The target is an EF-hand domain-containing protein.

Target sequence: MLERVVQTCAAFPSQWDAWTTEGAYLFLHYRHGEGCVERHPGPDVDTPDSWNQGLSEVLTQWDDGTGHGVISLEAFLAAAGLALAPGASVS

Starting binder sequence: MFEIERLIKKLLNTNSVDEAIEITKEIVKIKKENGITSDLRFFEVLEKMLIAVKNGDKEKAEELHQFLMKKFGENPTAYDVLKSVKKFIEAV

The two are predicted to dock like this:
């Protein structure tokens, strides 16, 4: 379950930083109809090592066949099998 | 909103790392003041990268540039900014 979600891209592609109730950081992104949820090591989103060294783990990935670059958070979470915790912060 | 767009255009055209830092700080300030979280993180890390350039820390600047490109580089505006500021890193 997610306790905090922050949209990180103003237009497209749709992407968010998300934190689980257990303190894990997830990177949520959607591009060309492809959704992906990545778990990055460490709780800090500003740590370049996981991106620069490819240390993330893909938890789920799908292609909805649309080719779109934008998706609502609600649709993304439903497709990913993720849910917001009660009282989750979304911004 | 159009103020941030004006500042981004100015950022794309500057040849001064000091000016680039000032513009980036202003963008972050405006976003924070207006509760705008989209791409706020991009500019916060960009500021750190530009400060590393000013300090002569080429390795840190290259590390942060690569990070920004991997996380944000599919956004067209972020891509354009990252391509434009690469000249400052190369001059270190």
């Amino acid at each position: 379950m997610l306790e905090r979600v922050v949209q990180t891209c103003a237009a497209f592609p749709s992407q968010w930083d998300a934190w689980t109730t257990e303190g894990a950081y997830l990177f949520l992104h959607y591009r060309h109809g492809e959704g992906c949820v990545e778990r990055h090591p460490g709780p800090d989103v500003d740590t370049p090592d996981s991106w620069n060294q490819g240390l993330s783990e893909v938890l789920t990935q799908w292609d909805d066949g649309t080719g779109h670059g934008v998706i609502s958070l609600e649709a993304f979470l439903a497709a990913a099998g993720l849910a917001l915790a009660p009282g989750a912060s979304v911004s | 909103m159009f103020e941030i767009e004006r500042l981004i255009k100015k950022l794309l055209n500057t040849n001064s790392v000091d000016e680039a830092i000032e513009i980036t700080k202003e963008i972050v300030k405006i976003k924070k003041e207006n509760g705008i979280t989209s791409d706020l993180r991009f500019f916060e890390v960009l500021e750190k990268m530009l400060i590393a350039v000013k300090n002569g820390d080429k390795e840190k600047a290259e590390e942060l540039h690569q990070f920004l490109m991997k996380k944000f580089g599919e956004n067209p505006t972020a891509y354009d900014v990252l391509k434009s500021v690469k000249k400052f890193i190369e001059a270190v």

All structures and binding outcomes described here are computational predictions, and none has been measured.

The starting binder is the first template, the best design so far, on which changes are made and against which they are judged. The first design combines E63→K and Q66→E in binder helix 4. Both original residues touch target N52, and E63 also lies against target P48, close to the like-charged D49. The design is predicted to bind more weakly. It cannot be placed reliably on the target, so its contacts offer no explanation, and neither change can be singled out.

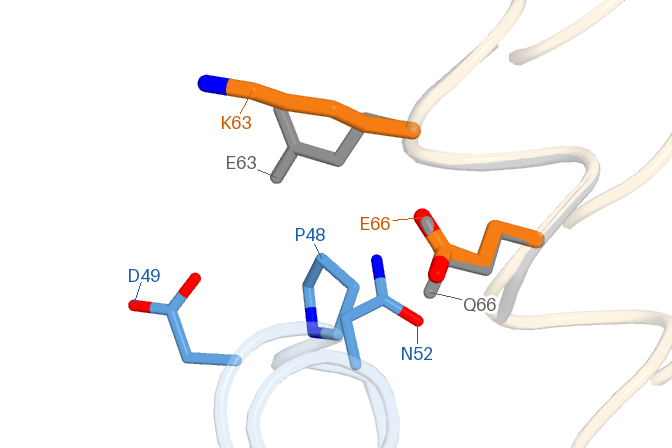
E63→K and Q66→E are laid onto the template's pose near target P48, D49 and N52, with old side chains gray, new ones orange and target residues blue. Here and below, any dashes link polar atoms that lie close in one sampled model; some don't hold up in repeat predictions, and the text doesn't count them.

The next design pairs S38→G with F72→Y. Binder loop residue S38 rests against target A10, while F72 grazes target T8 and Q15. Predicted affinity is essentially unchanged, and the template stays. G38 makes a backbone hydrogen bond with target C9, but binder D39 loses its own with target T8, so the two may offset each other. Y72 remains marginal.

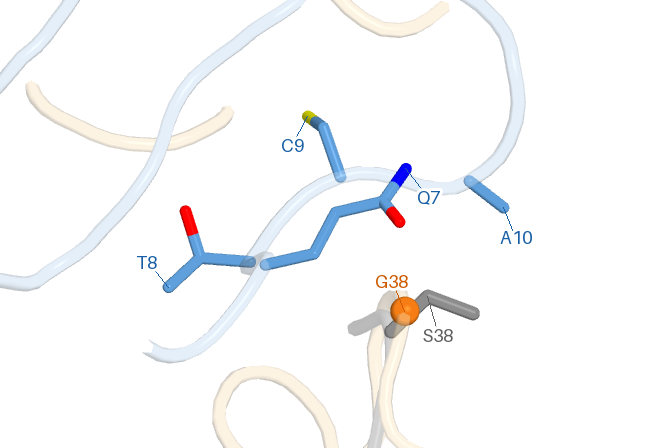
S38→G is shown with target Q7, T8, C9 and A10.

D39→L and K60→R come together. D39 bonds to target T8 backbone to backbone, and K60 has no steady target contact. This design is predicted to bind more tightly and becomes the template. L39 keeps the bond, and R60 just reaches target P48. Binder T37 and S38 gain hydrogen bonds to the target backbone at Q7 and A10, while binder N75 and P76 loosen their hold on target F12. Leucine may seat the loop better along the target strand, though the two changes are not separated.

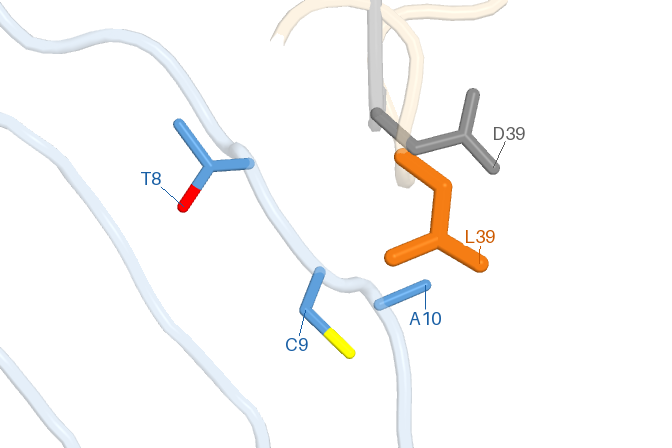
D39→L is shown beside target T8, C9 and A10.

K71→Q replaces a helix 4 lysine that forms a salt bridge with target D17, hydrogen-bonds through its backbone to Q15, and lies against F27 and W51. Predicted affinity falls sharply, and no dependable bound arrangement emerges. Glutamine probably lacks both the charge to pair with aspartate and the long hydrocarbon stem that suits the aromatic rings.

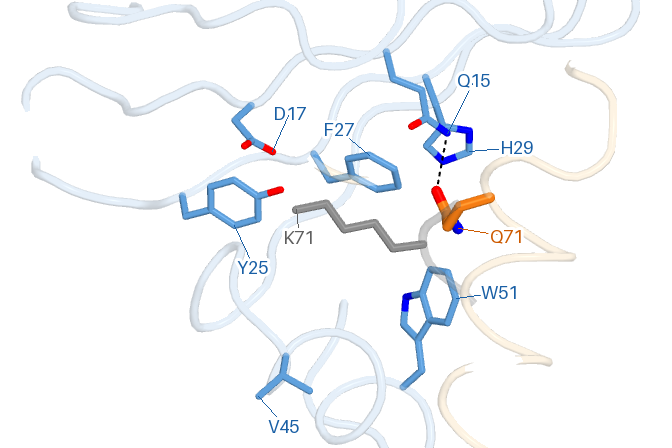
K71→Q is shown among target Q15, D17, Y25, F27, H29, V45 and W51.

In binder helix 3, V45→K changes a residue with no steady target contact. The result is a poorer predicted binder, even though K45 touches target D46 and hydrogen-bonds to its backbone. The new contacts do not explain the loss; perhaps valine helps support the binder's own fold.

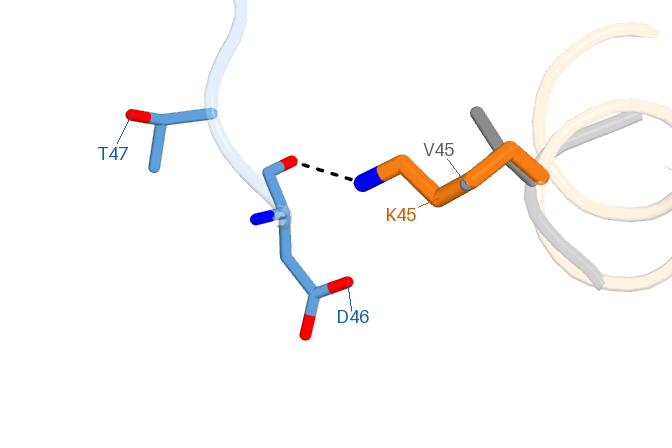
Binder V45→K is shown near target D46 and T47.

Another design joins L39→R to F72→Y. In the template, L39 bonds to the backbone of target T8, and F72 now sits against that same threonine. The pair is computed to be unfavorable. R39 preserves the bond and binder N75 regains one to target F12, but Y72 only skims target T8 and Q15. That looser fit may contribute to the loss.

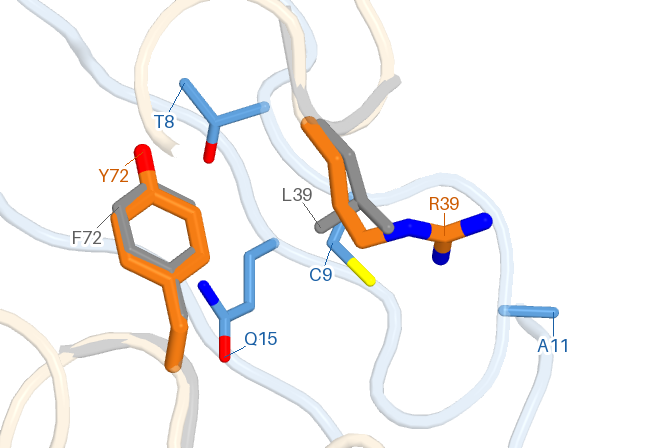
L39→R and F72→Y are shown with target T8, C9, A11 and Q15.

F72→Y alone adds a hydroxyl to the ring resting on target T8. Predicted affinity falls. Y72 again makes only glancing contact with target T8 and Q15, so this change is costly even without R39. It may have been tolerated alongside G38 because the starting phenylalanine had little contact to lose.

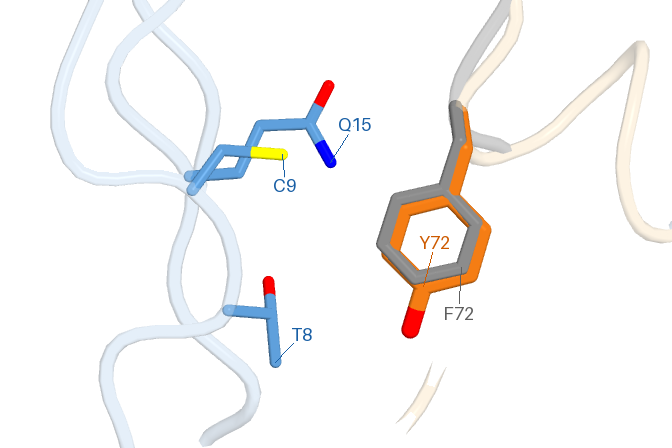
F72→Y is shown beside target T8, C9 and Q15.

S16→D and P76→E introduce two acidic side chains. Loop residue S16 makes no steady target contact, and P76, in helix 5, brushes target F12. The design is a better predicted binder, and both changes enter the template. D16 still has no steady partner and E76 only brushes F12, so direct contacts do not account for the gain. An effect on the binder's conformation or overall charge is possible.

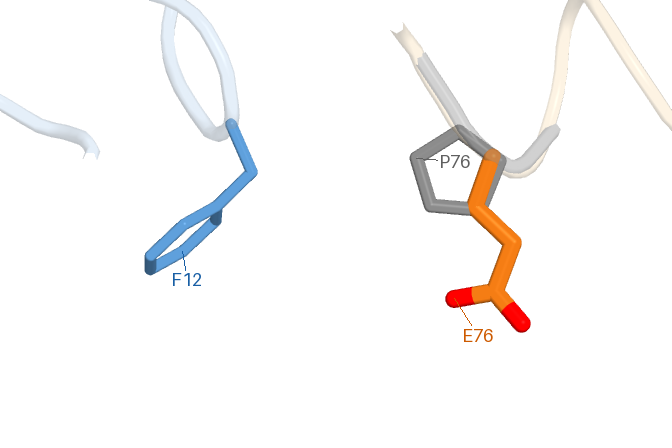
P76→E is shown next to target F12.

F67→N alters a helix 4 residue that nestles against target T47, P48 and W51, with a backbone hydrogen bond to N52. The design is predicted to bind far more weakly and has no reliable placement. A small polar amide is probably a poor substitute for a broad nonpolar ring against proline and tryptophan.

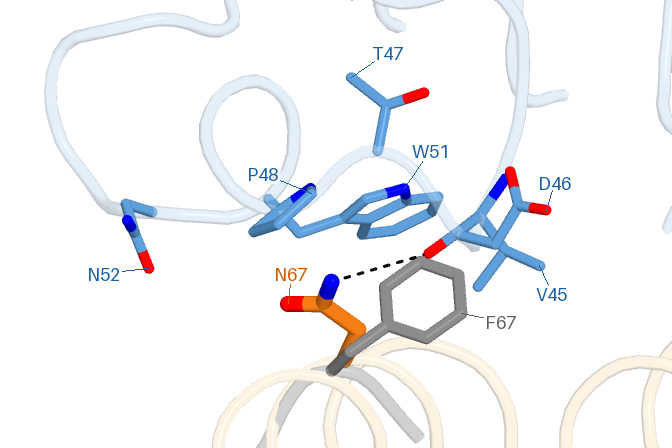
F67→N is shown with target V45, D46, T47, P48, W51 and N52.

Q66→N and E74→D each shorten a side chain by one carbon. Q66 touches target N52, while E74 contacts target P13 and forms a salt bridge with R31. Predicted affinity holds about level, and the template is kept. N66 draws back from N52, whereas D74 retains its partners and adds a hydrogen bond to target H29. Either acid seems to serve at position 74, although opposing effects could be cancelling.

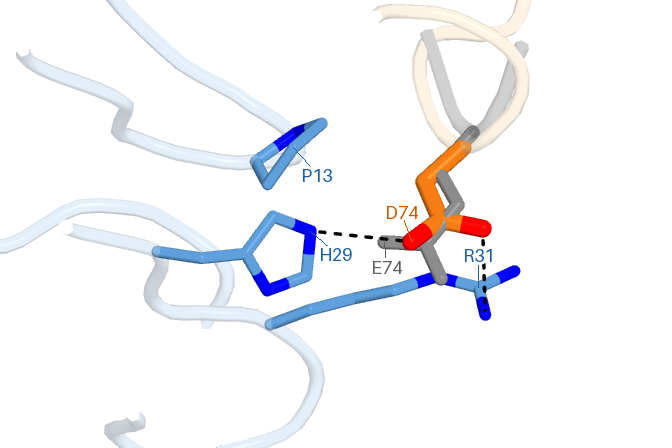
E74→D is shown with target P13, H29 and R31.

T37→Q is combined with Q66→Y. T37 fits against target V6 and S91 and hydrogen-bonds to the backbone of Q7; Q66 meets target N52. The combination is computed to be unfavorable. Q37 loses the bond and keeps only faint contacts. Y66 still meets N52, but binder K70 no longer does. Either disturbance could be responsible, despite a new contact between binder L39 and target C9.

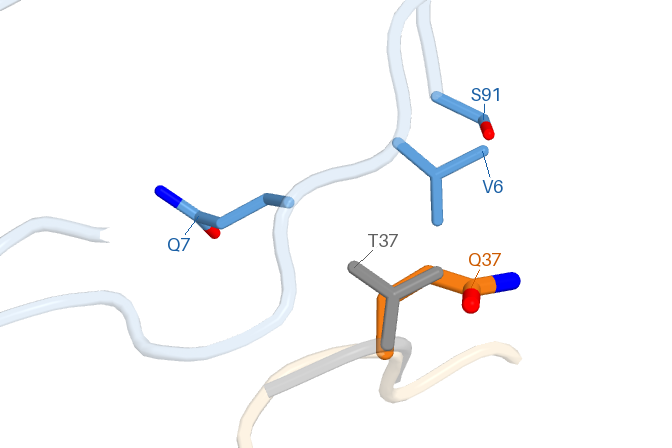
T37→Q is shown near target V6, Q7 and S91.

F67→L puts an aliphatic side chain where the ring meets target T47, P48 and W51. Predicted affinity drops steeply, and the bound position becomes uncertain. Taken with the asparagine result, this suggests that being nonpolar is not enough: the site appears to need the size and flat face of phenylalanine.

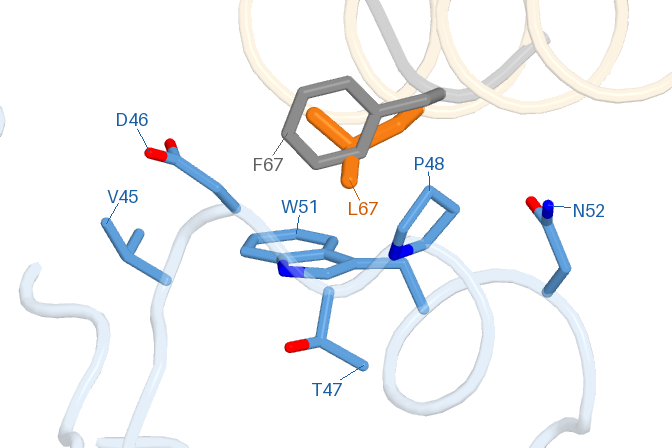
F67→L is shown among target V45, D46, T47, P48, W51 and N52.

T37→W and K71→R enlarge two interface residues. T37 engages target V6, Q7 and S91, and K71, lying against target F27 and W51, bridges to both D17 and D46 in this template. The design is a much poorer predicted binder. R71 keeps both salt bridges but loses F27, while W37 gives up the Q7 bond and the snug fit of threonine. Retaining the charge pairs is thus insufficient here, though either bulkier residue could be at fault.

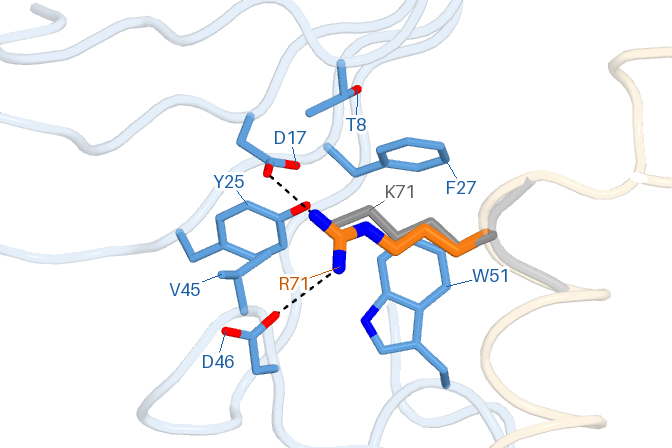
K71→R is shown with target T8, D17, Y25, F27, V45, D46 and W51.

S38→K replaces a serine that touches target C9 and A10 and hydrogen-bonds to the A10 backbone. The change is computed to be strongly unfavorable. K38 still touches A10 but loses the bond and C9, and binder F72 comes away from target T8. A long side chain probably keeps the loop from approaching closely, which would fit the earlier tolerance of glycine.

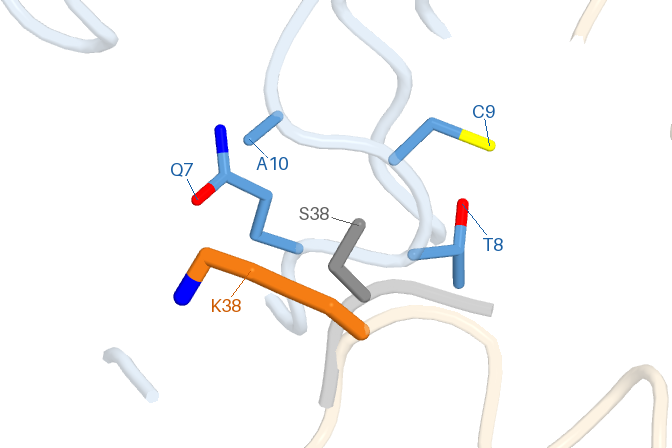
S38→K is shown beside target Q7, T8, C9 and A10.

R60→V and K70→V place two valines in helix 4. R60 only grazes target P48, whereas K70 lies along target W51 and N52. The design is predicted to bind much more weakly, with no trustworthy model of the complex. Valine lacks the reach of lysine and is less suited to helices, so lost contact and a less stable helix are both plausible causes.

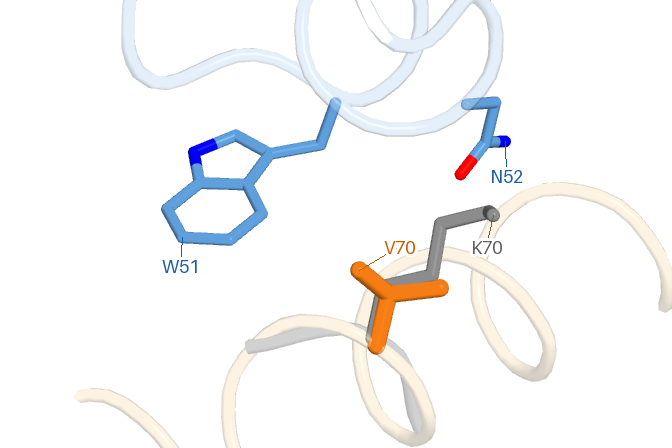
K70→V is laid onto the template's pose beside target W51 and N52.

S38→Y and N75→F bring aromatic rings into two binder loops. Both original residues touch target C9, and they hydrogen-bond to the target backbone at A10 and A11, respectively. Predicted affinity falls a long way, and the binder's position is unresolved. The rings may crowd this stretch and displace those bonds, but their separate effects are unknown.

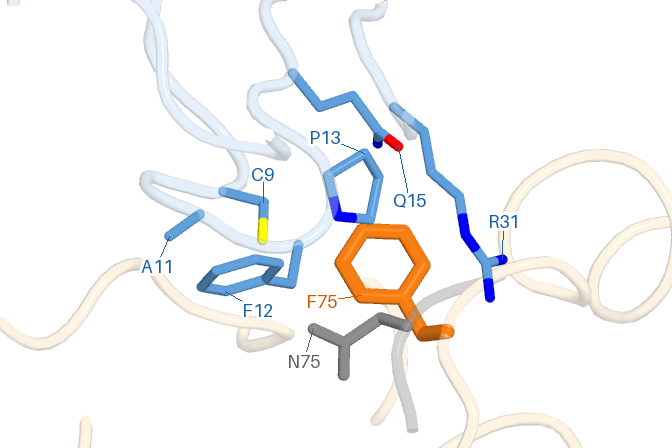
N75→F is shown with target C9, A11, F12, P13, Q15 and R31.

R41→Q changes a helix 3 arginine that holds target D46 through a salt bridge and a hydrogen bond to its backbone. Predicted affinity rises, and the design becomes the template. Q41 lightly touches target T8, D17 and D46, and binder L64 gains contact with target P48. Since binder K71 already pairs with D46, arginine may be dispensable, and its removal may let helix 4 settle closer.

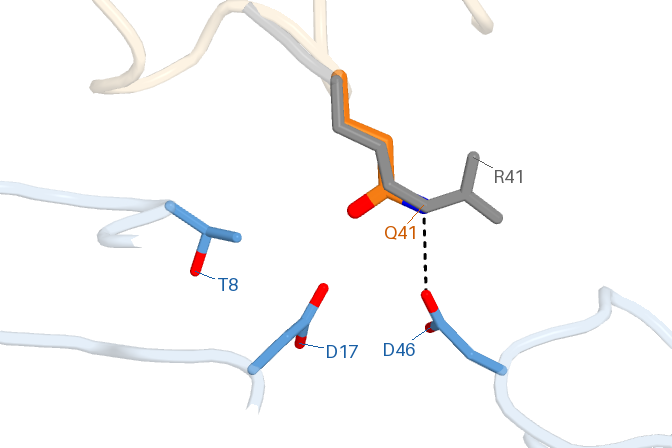
R41→Q is shown near target T8, D17 and D46.

The best design overall carries S16→D, D39→L, R41→Q, K60→R and P76→E, and it is predicted to bind far more tightly than the starting binder.

Final binder sequence: MFEIERLIKKLLNTNDVDEAIEITKEIVKIKKENGITSLLQFFEVLEKMLIAVKNGDKERAEELHQFLMKKFGENETAYDVLKSVKKFIEAV

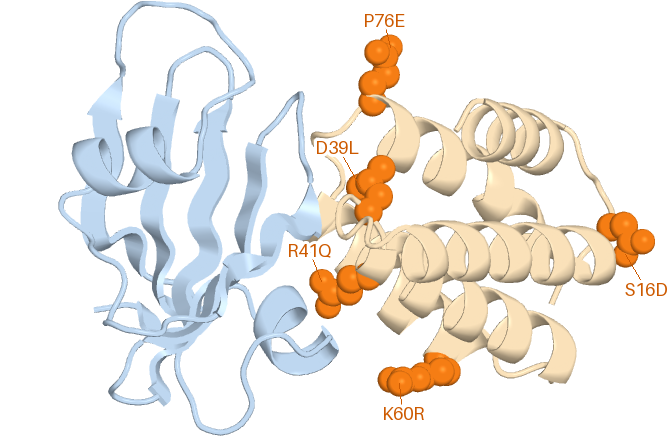
The final complex shows the target in pale blue and the binder in pale orange, with side chains that differ from the start as orange spheres.

Against this target, the predictions favor an interface centered on binder helix 4. They call for phenylalanine at position 67 against target T47, P48 and W51, and lysine at 71 to reach target D17 and D46 while lying against F27 and W51. Phenylalanine is preferred to tyrosine at 72, and a long side chain at 70 probably helps cover target W51 and N52.

Along target V6 to F12, the predictions favor compact binder residues that hydrogen-bond to the backbone: S38 most clearly, with T37 and N75 supported only by paired changes. L39 belongs to the best version of this contact, and either acidic side chain at binder position 74 can pair with target R31. The changes to avoid are bulk at 38, loss of the ring at 67, glutamine at 71 and lysine at binder position 45. More positive charge near target D46 is no guarantee of tighter predicted binding, since neutral glutamine is favored over arginine at binder position 41.